The target is a fimbrial protein from Enterobacter.

Target sequence: MKRYQRGTLSLLLFLATAGVQASPDNVHFTGNLLGGICKMEMQNGVLDTVTFPDIAASDLMLRGHSARQPVRLRLYDCPPSVQKNGVRVTFHGTEVTGMRGFLAFDATSIASGVGIGLEMLNGVSVLVNDPVGATFPLADGNNDLMLNAWLQVIPGQDVLSGTFTATSTVIFDYL

Starting binder sequence: DSAMKLHIFGVLDLNTIEAALKKNPKLQKKFQKLFKKFQKTKDPKEQKKIFEEMMKVVKEALKEAQQ

Modelled complex:
């Protein structure tokens, strides 16, 4: 088990002598995770950050949605074995209640009345928590998997001013 | 933990937030320092922590502006 899944009842956090079981599989199979798939450009588990420019809440309500912001997922050193069929990317997180496939703001956000949509560059929607996701071809060298994110007004809600954050878990499935 | 993340940040009505901050110079200075730090930080995990601190300052400023 990963270290974050262990121990619901551990009382000894700092003077811990041995009590953690390391899985021998972690030592024996690390190469397999790298050898058959692309390498990913990320820092501390984060593939990309997207910052929306300021937008007036009244303008967002009038238009119903924001302009698109690019999302760039970078892959490199893709072996020929994965290039034949490409990769499916799925996004996971908390959905807006009543707006299927839209990512909710984190609970610490001050702004409200808005969800986050994802789409391919051709405008085809990419629903959060949906196994269809977005499929991309892969080529030699660097592969920039491009999507758009936007802010979508939630029907029947006022848009309230403030700061916001959101997080999605991104999963890659080589086809 | 091998979870791969996308982080999203933003602001709606920055002018309203700035107006509320102007009413409390201590909060305004704190926000400005955090914003500069946010812009300089390249580590996405640290960027999120700094932005969350900025959000706390904004929340306090908006509460005071309603009084």
């Amino acid at each position: 088990m990963k270290r974050y899944q262990r121990g619901t009842l551990s009382l000894l956090l700092f003077l811990a002598t041995a009590g953690v079981q390391a899985s021998p599989d972690n030592v024996h199979f690390t190469g397999n995770l790298l050898g058959g798939i692309c390498k990913m450009e990320m820092q501390n588990g984060v593939l990309d950050t997207v910052t929306f420019p300021d937008i007036a809440a009244s303008d967002l309500m009038l238009r119903g949605h924001s302009a698109r912001q690019p999302v760039r997922l970078r892959l490199y050193d893709c072996p020929p074995s994965v290039q034949k069929n490409g990769v499916r990317v799925t996004f996971h997180g908390t959905e807006v209640t009543g707006m299927r496939g839209f990512l909710a703001f984190d609970a610490t956000s001050i702004a409200s009345g808005v969800g986050i949509g994802l789409e391919m560059l051709n405008g085809v929607s990419v629903l959060v928590n949906d196994p269809v996701g977005a499929t991309f071809p892969l080529a030699d060298g660097n592969n920039d998997l491009m999507l758009n994110a936007w802010l979508q007004v939630i029907p029947g809600q006022d848009v309230l001013s403030g700061t916001f954050t959101a997080t999605s878990t991104v999963i890659f499935d080589y086809l | 933990d091998s979870a791969m993340k996308l982080h999203i940040f933003g602001v709606l009505d920055l002018n309203t937030i700035e107006a509320a901050l102007k009413k409390n110079p201590k909060l305004q200075k704190k926000f400005q320092k955090l914003f500069k730090k946010f812009q300089k930080t390249k580590d996405p995990k640290e960027q999120k922590k700094i932005f969350e601190e900025m959000m706390k300052v904004v929340k306090e400023a908006l509460k005071e502006a309603q009084q």

All structures and binding outcomes here are predictions from computer models of the two proteins together, and none is a measurement.

Problem. The baseline, meaning the best design so far, is initially the starting binder. Its strand residue L12 packs against target L60, A111 and F164 and pairs with the G162 backbone, while helical V58 touches target I110. What does L12R+V58K do?

Solution. Predicted binding is much weaker, and the model finds no reliable placement for the binder. Both substitutions bring positive charge to nonpolar contacts, which is probably costly, though their effects cannot be separated.

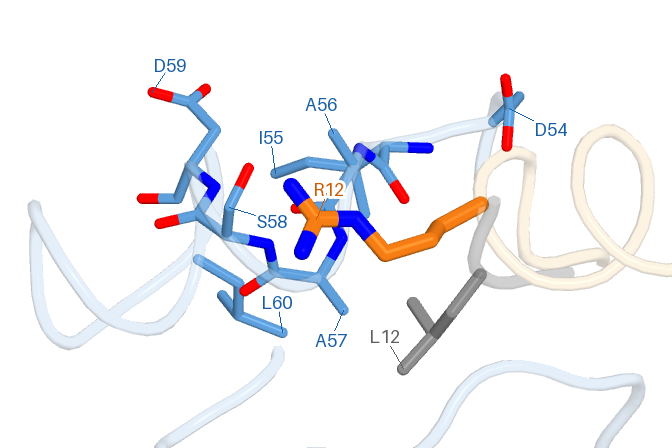
L12R on the baseline pose near target D54 to L60, with the old side chain gray, the new one orange and target residues blue. Each close-up shows one of several predicted models, with close polar atoms joined by dashes; only those that persist from model to model count as bonds in the text.

Problem. Binder V11 only grazes target P53 to I55 and G162 to F164, and loop residue D43 hydrogen-bonds to target N44. How does V11A+D43E fare?

Solution. It comes out behind in the prediction. A11 packs against target T163, and E43 keeps the bond to N44. The contacts offer little explanation, although alanine generally favors a strand less than valine does.

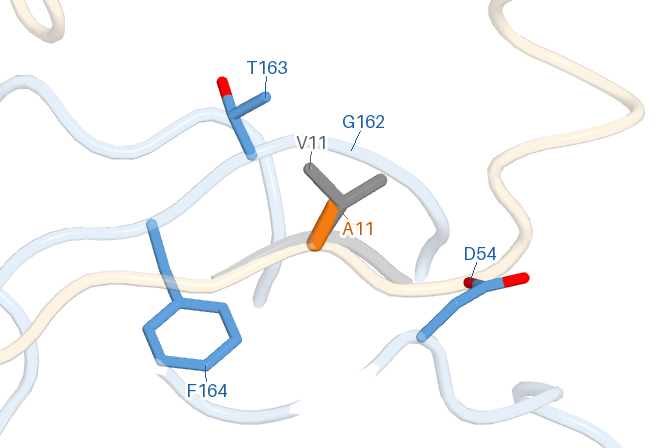
V11A beside target D54, G162, T163 and F164.

Problem. The next design pairs that lightly engaged V11 with binder L14, which begins the first helix and meets target D54 through packing and a backbone hydrogen bond. What follows from V11T+L14V?

Solution. The design falls far behind in the prediction. T11 pairs with the target I55 backbone, V14 retains D54 and adds target L12, and binder L6 reaches target F91. These added contacts do not account for the decline.

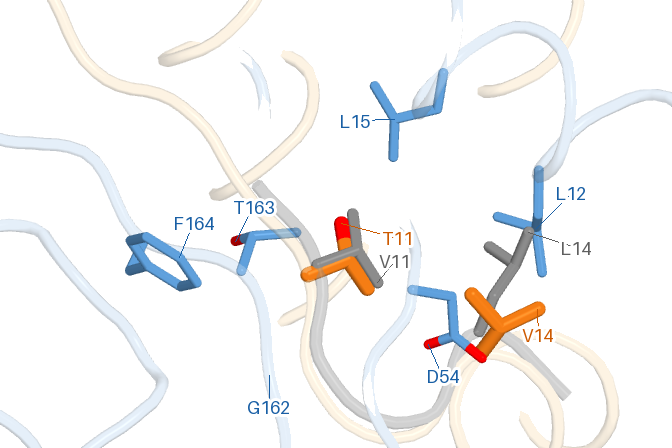
V11T+L14V among target L12, L15, D54 and G162 to F164.

Problem. In the binder strand, K5 pairs with the backbone of target G45 and L47, touches V46 and T167, and hydrogen-bonds to T169. Binder G10 pairs with the target F164 backbone. What is expected of K5R+G10E?

Solution. Much weaker binding is predicted, with no dependable docking. Arginine preserves lysine's charge, so suspicion falls on G10E. Strand side chains alternate direction, and a glutamate here would probably face the same nonpolar surface as binder L12.

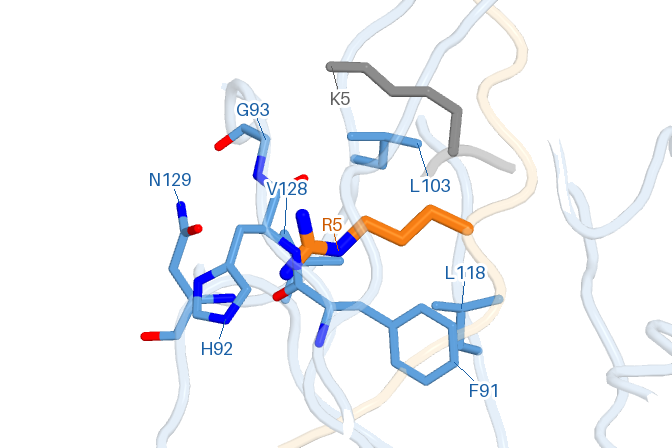
K5R on the baseline pose, with target F91, H92, G93 and L103 among the residues drawn.

Problem. Binder L12 rests against target L60, A111 and F164. The adjoining binder loop residue D13 hydrogen-bonds to target D54, I55, A57 and S161 and packs against A56. How does L12K+D13S compare?

Solution. It comes out far behind in the prediction, and its position on the target is uncertain. Like arginine, lysine at position 12 probably suits the greasy site poorly. Serine may also be too short to replace aspartate's side-chain bonds.

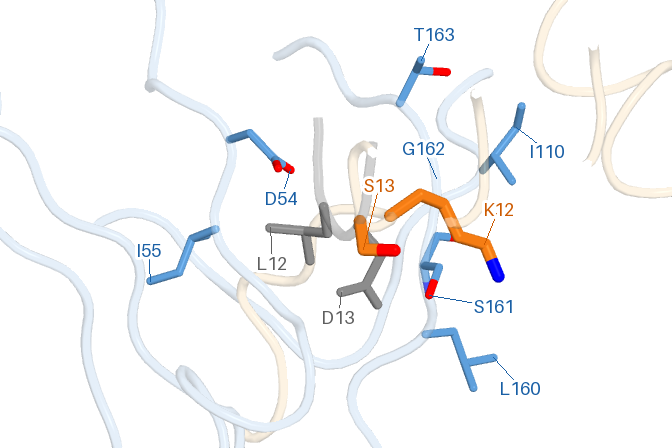
L12K+D13S on the baseline pose near target D54, I55, I110 and L160 to T163.

Problem. Binder L6 packs against target D48 and V71 and pairs with the S168 backbone, while V11 makes only glancing contact farther along the strand. What happens with L6S+V11H?

Solution. Predicted binding is far weaker, and no convincing complex emerges. Small, polar serine plausibly leaves leucine's nonpolar space unfilled, although the histidine could contribute too.

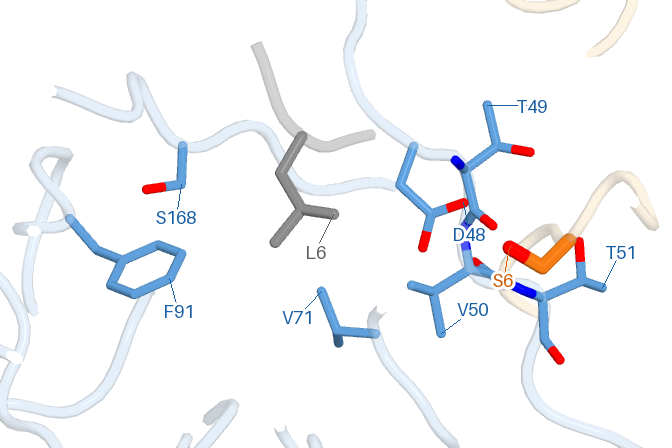
L6S on the baseline pose near target D48, V50, V71, F91 and S168.

Problem. Binder L14 lies against target D54, and K45, in the third helix, touches target N44. Where does L14A+K45Q stand?

Solution. The prediction puts it far behind. A14 keeps both kinds of contact with D54, but Q45 has no lasting partner. Binder V11 gains packing against target D54 and T163, and binder I17 against target L12. Losing N44 may matter, as may shrinking leucine, since both designs with a smaller residue at position 14 fare poorly.

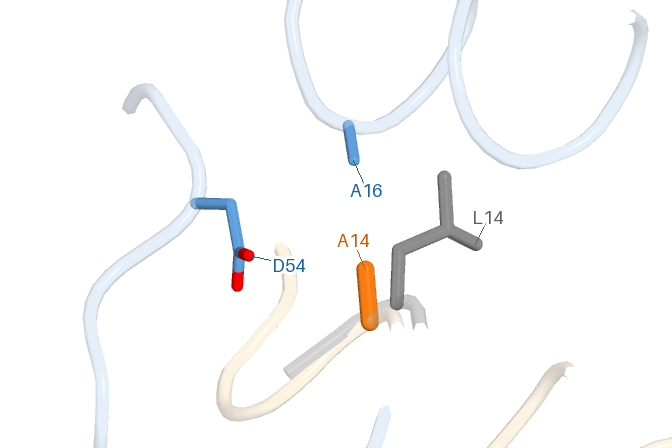
L14A with target A16 and D54.

Problem. Binder G10 pairs with the target F164 backbone, and its neighbor V11 brushes the surface around target T163. What is the effect of G10A+V11S?

Solution. Binding is predicted to be much weaker, without a trustworthy binding position. Even a methyl group may be too large at position 10, and serine supports a strand less well than valine. Either could be responsible.

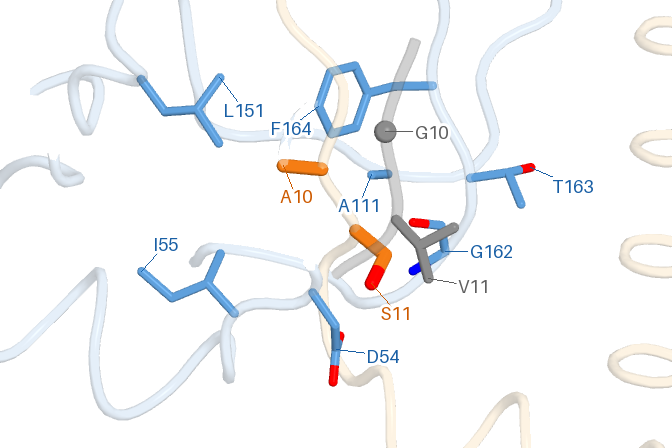
G10A+V11S on the baseline pose near target D54, I55, A111, L151 and F164.

Problem. Binder H7 packs against target V46 and T167 and pairs with the backbone of D48 and V50. Binder F9 covers target T49 and T165 and pairs with V50 and F52. What does H7L+F9T do?

Solution. It trails the baseline by a wide margin in the prediction. Backbone pairing survives, L7 adds target T49, and binder L12 adds target I55. T9 hydrogen-bonds to target T51 but loses the packing against T49 and T165. The new bond probably cannot replace a broad aromatic surface.

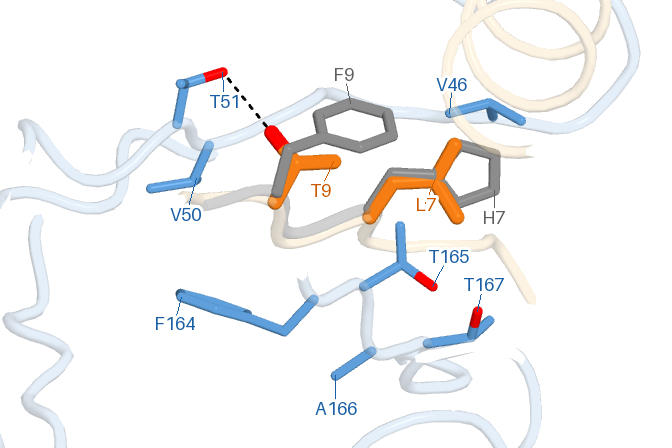
H7L+F9T with target V46, V50, T51, T165 and T167.

Problem. Binder I8 sits among target F52, I116 and A166 and pairs with the A166 backbone, while G10 pairs with target F164. How does I8L+G10V fare?

Solution. Predicted binding drops sharply, and the model cannot place the binder with confidence. Leucine preserves the size and nonpolar character of position 8, so crowding by valine at position 10 is the likelier cause.

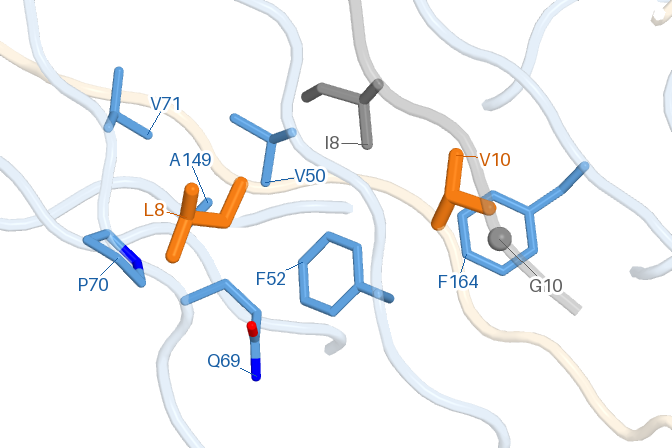
I8L+G10V on the baseline pose near target V50, F52, V71 and F164.

Problem. Binder G10 meets target F164 through its backbone, and D13 forms hydrogen bonds around target D54, I55, A57 and S161. What is predicted for G10I+D13H?

Solution. This design comes out far behind in the prediction, with no credible docked arrangement. Every replacement of G10 has ended this way, suggesting there is no room for a side chain, though none is tested alone. Histidine may also disrupt the bonds at position 13.

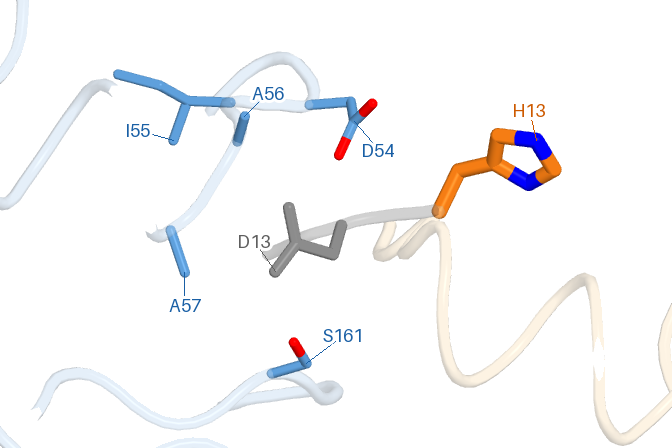
D13H on the baseline pose near target D54 to A57 and S161.

Problem. Early in the strand, binder M4 packs against target M40, M42, L47 and F172 and pairs with the V170 backbone. Binder H7 lies over target V46 and T167. How does M4V+H7Y compare?

Solution. Predicted binding is stronger, and this design becomes the baseline. V4 keeps target M42, L47 and the backbone pairing but loses M40 and F172, while Y7 keeps histidine's partners. The contacts do not explain the gain. Valine and tyrosine both favor strands, so they may steady the bound shape.

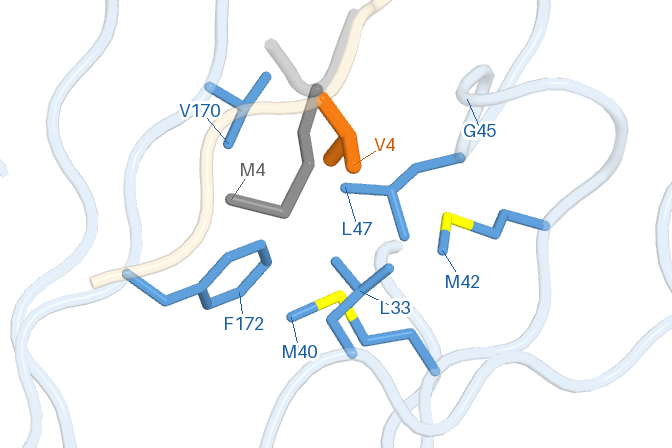
M4V with target M40, M42, L47, V170 and F172.

Problem. In the new baseline's third helix, K48 only skims target D106 and T167, and E52 has no consistent target partner. What does K48M+E52D change?

Solution. The prediction is about level, so neither substitution is kept. M48 and binder M55 gain packing against target T165, and D52 grazes target T108. These positions probably lie too near the edge of the interface for such small changes to matter.

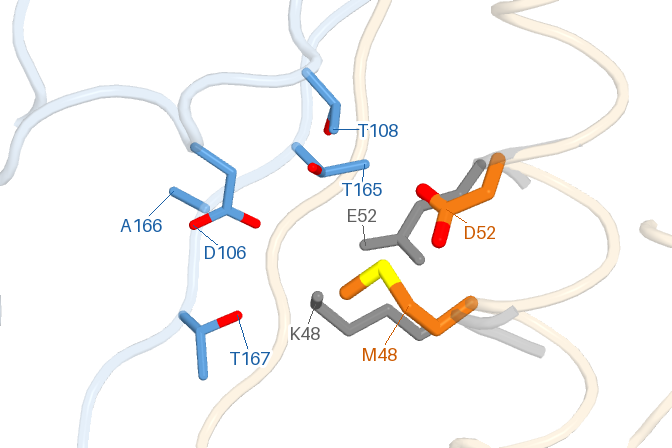
K48M+E52D with target D106, T108 and T165 to T167.

Problem. Just before the strand, binder S2 pairs with the target F172 backbone. In the third helix, binder M55 packs against target T108 and T163. What follows from S2N+M55Q?

Solution. It comes out ahead in the prediction, and both substitutions join the baseline. N2 keeps the pairing and adds packing and a side-chain hydrogen bond to the F172 backbone. Q55 still packs against T163 and now hydrogen-bonds to it and to the backbone of target T108 and F164. Amides plausibly suit these exposed polar groups, though neither substitution can be credited alone.

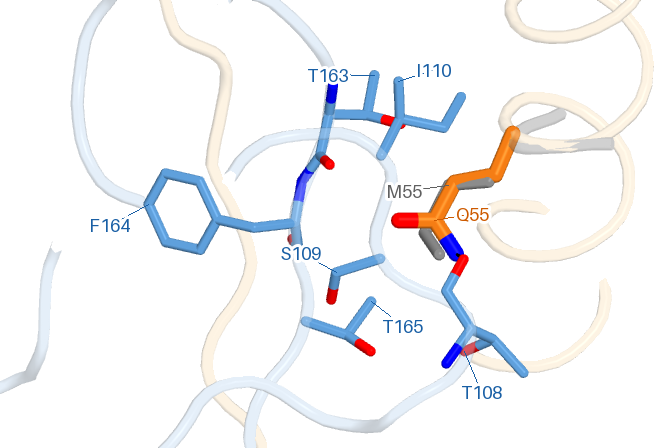
M55Q with target T108, I110, T163, F164 and T165.

Problem. In this baseline, binder K5 pairs with the backbone of target G45 and L47, touches V46 and hydrogen-bonds to T169. Binder V11 packs against target D54 and T163 and pairs with I55. What is expected of K5P+V11I?

Solution. Stronger binding is predicted, and the pair is carried forward. P5 keeps V46 and L47 but loses G45 and T169, while I11 keeps I55 and T163. Binder A3, L6 and Q47 gain contacts with target I171, V170 and T49, respectively. Binder D43, K48 and Q55 lose their respective links to target Q43, D106 and T108. Proline may stiffen the chain in a suitable shape, and isoleucine retains the nonpolar branching that the other replacements of V11 lack.

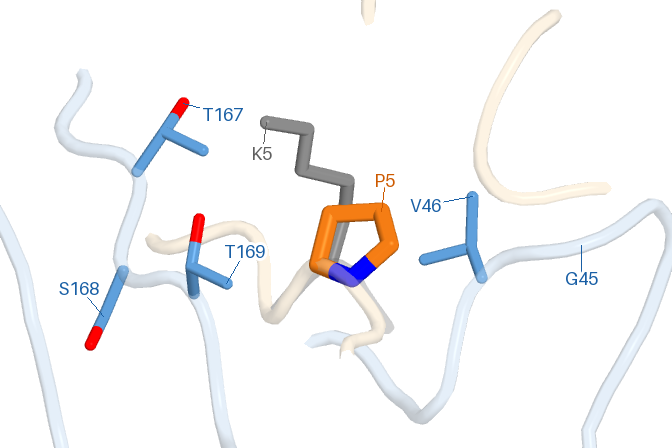
K5P with target G45, V46 and T167 to T169.

Problem. Binder I8 fills the space by target F52, I116 and A166, and Q55 packs against and hydrogen-bonds to target T163. How does I8V+Q55E fare?

Solution. Predicted binding is essentially unchanged, and the baseline stays. V8 and E55 keep the same contacts, probably because each resembles the residue it replaces. Unless their effects cancel, position 8 tolerates a smaller branched side chain and position 55 a negative charge.

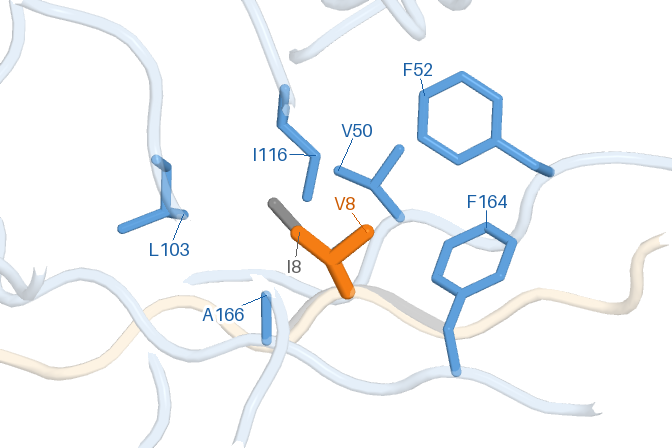
I8V with target V50, F52, I116, F164 and A166.

The best design overall carries S2N+M4V+K5P+H7Y+V11I+M55Q. It has a confidently modeled interface and comes out far ahead of the starting binder in the prediction.

Final sequence: DNAVPLYIFGILDLNTIEAALKKNPKLQKKFQKLFKKFQKTKDPKEQKKIFEEMQKVVKEALKEAQQ

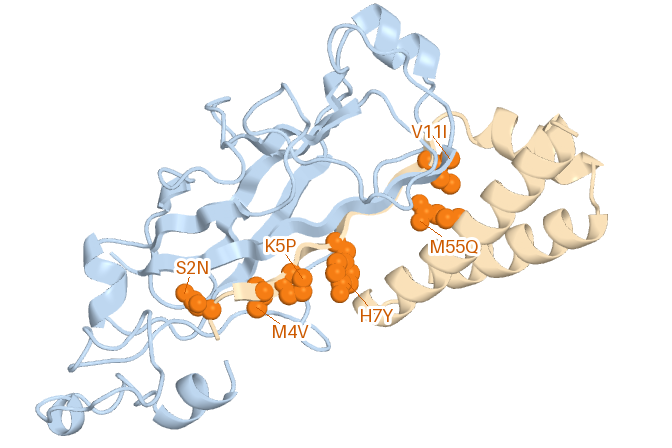
The final complex, with the target pale blue, the binder pale orange and the substituted side chains as orange spheres.

The predictions favor a binder strand that pairs with target L47 to I55 on one side and G162 to F172 on the other. Its inward positions suit nonpolar side chains: valine at 4, leucine at 6 and 12, and isoleucine or valine at 8, with glycine at 10. On the other face, they favor aromatics at 7 and 9 and a branched nonpolar residue at 11, and they accept proline at 5. Around the strand, the favored pattern keeps D13, L14, K45 and nonpolar V58, with hydrogen-bonding side chains at 2 and 55.

Because the substitutions come in pairs, the warnings are inferences: avoid any side chain at 10, positive charge at 12, small polar residues at 6, 9 or 11, and a smaller residue at 14.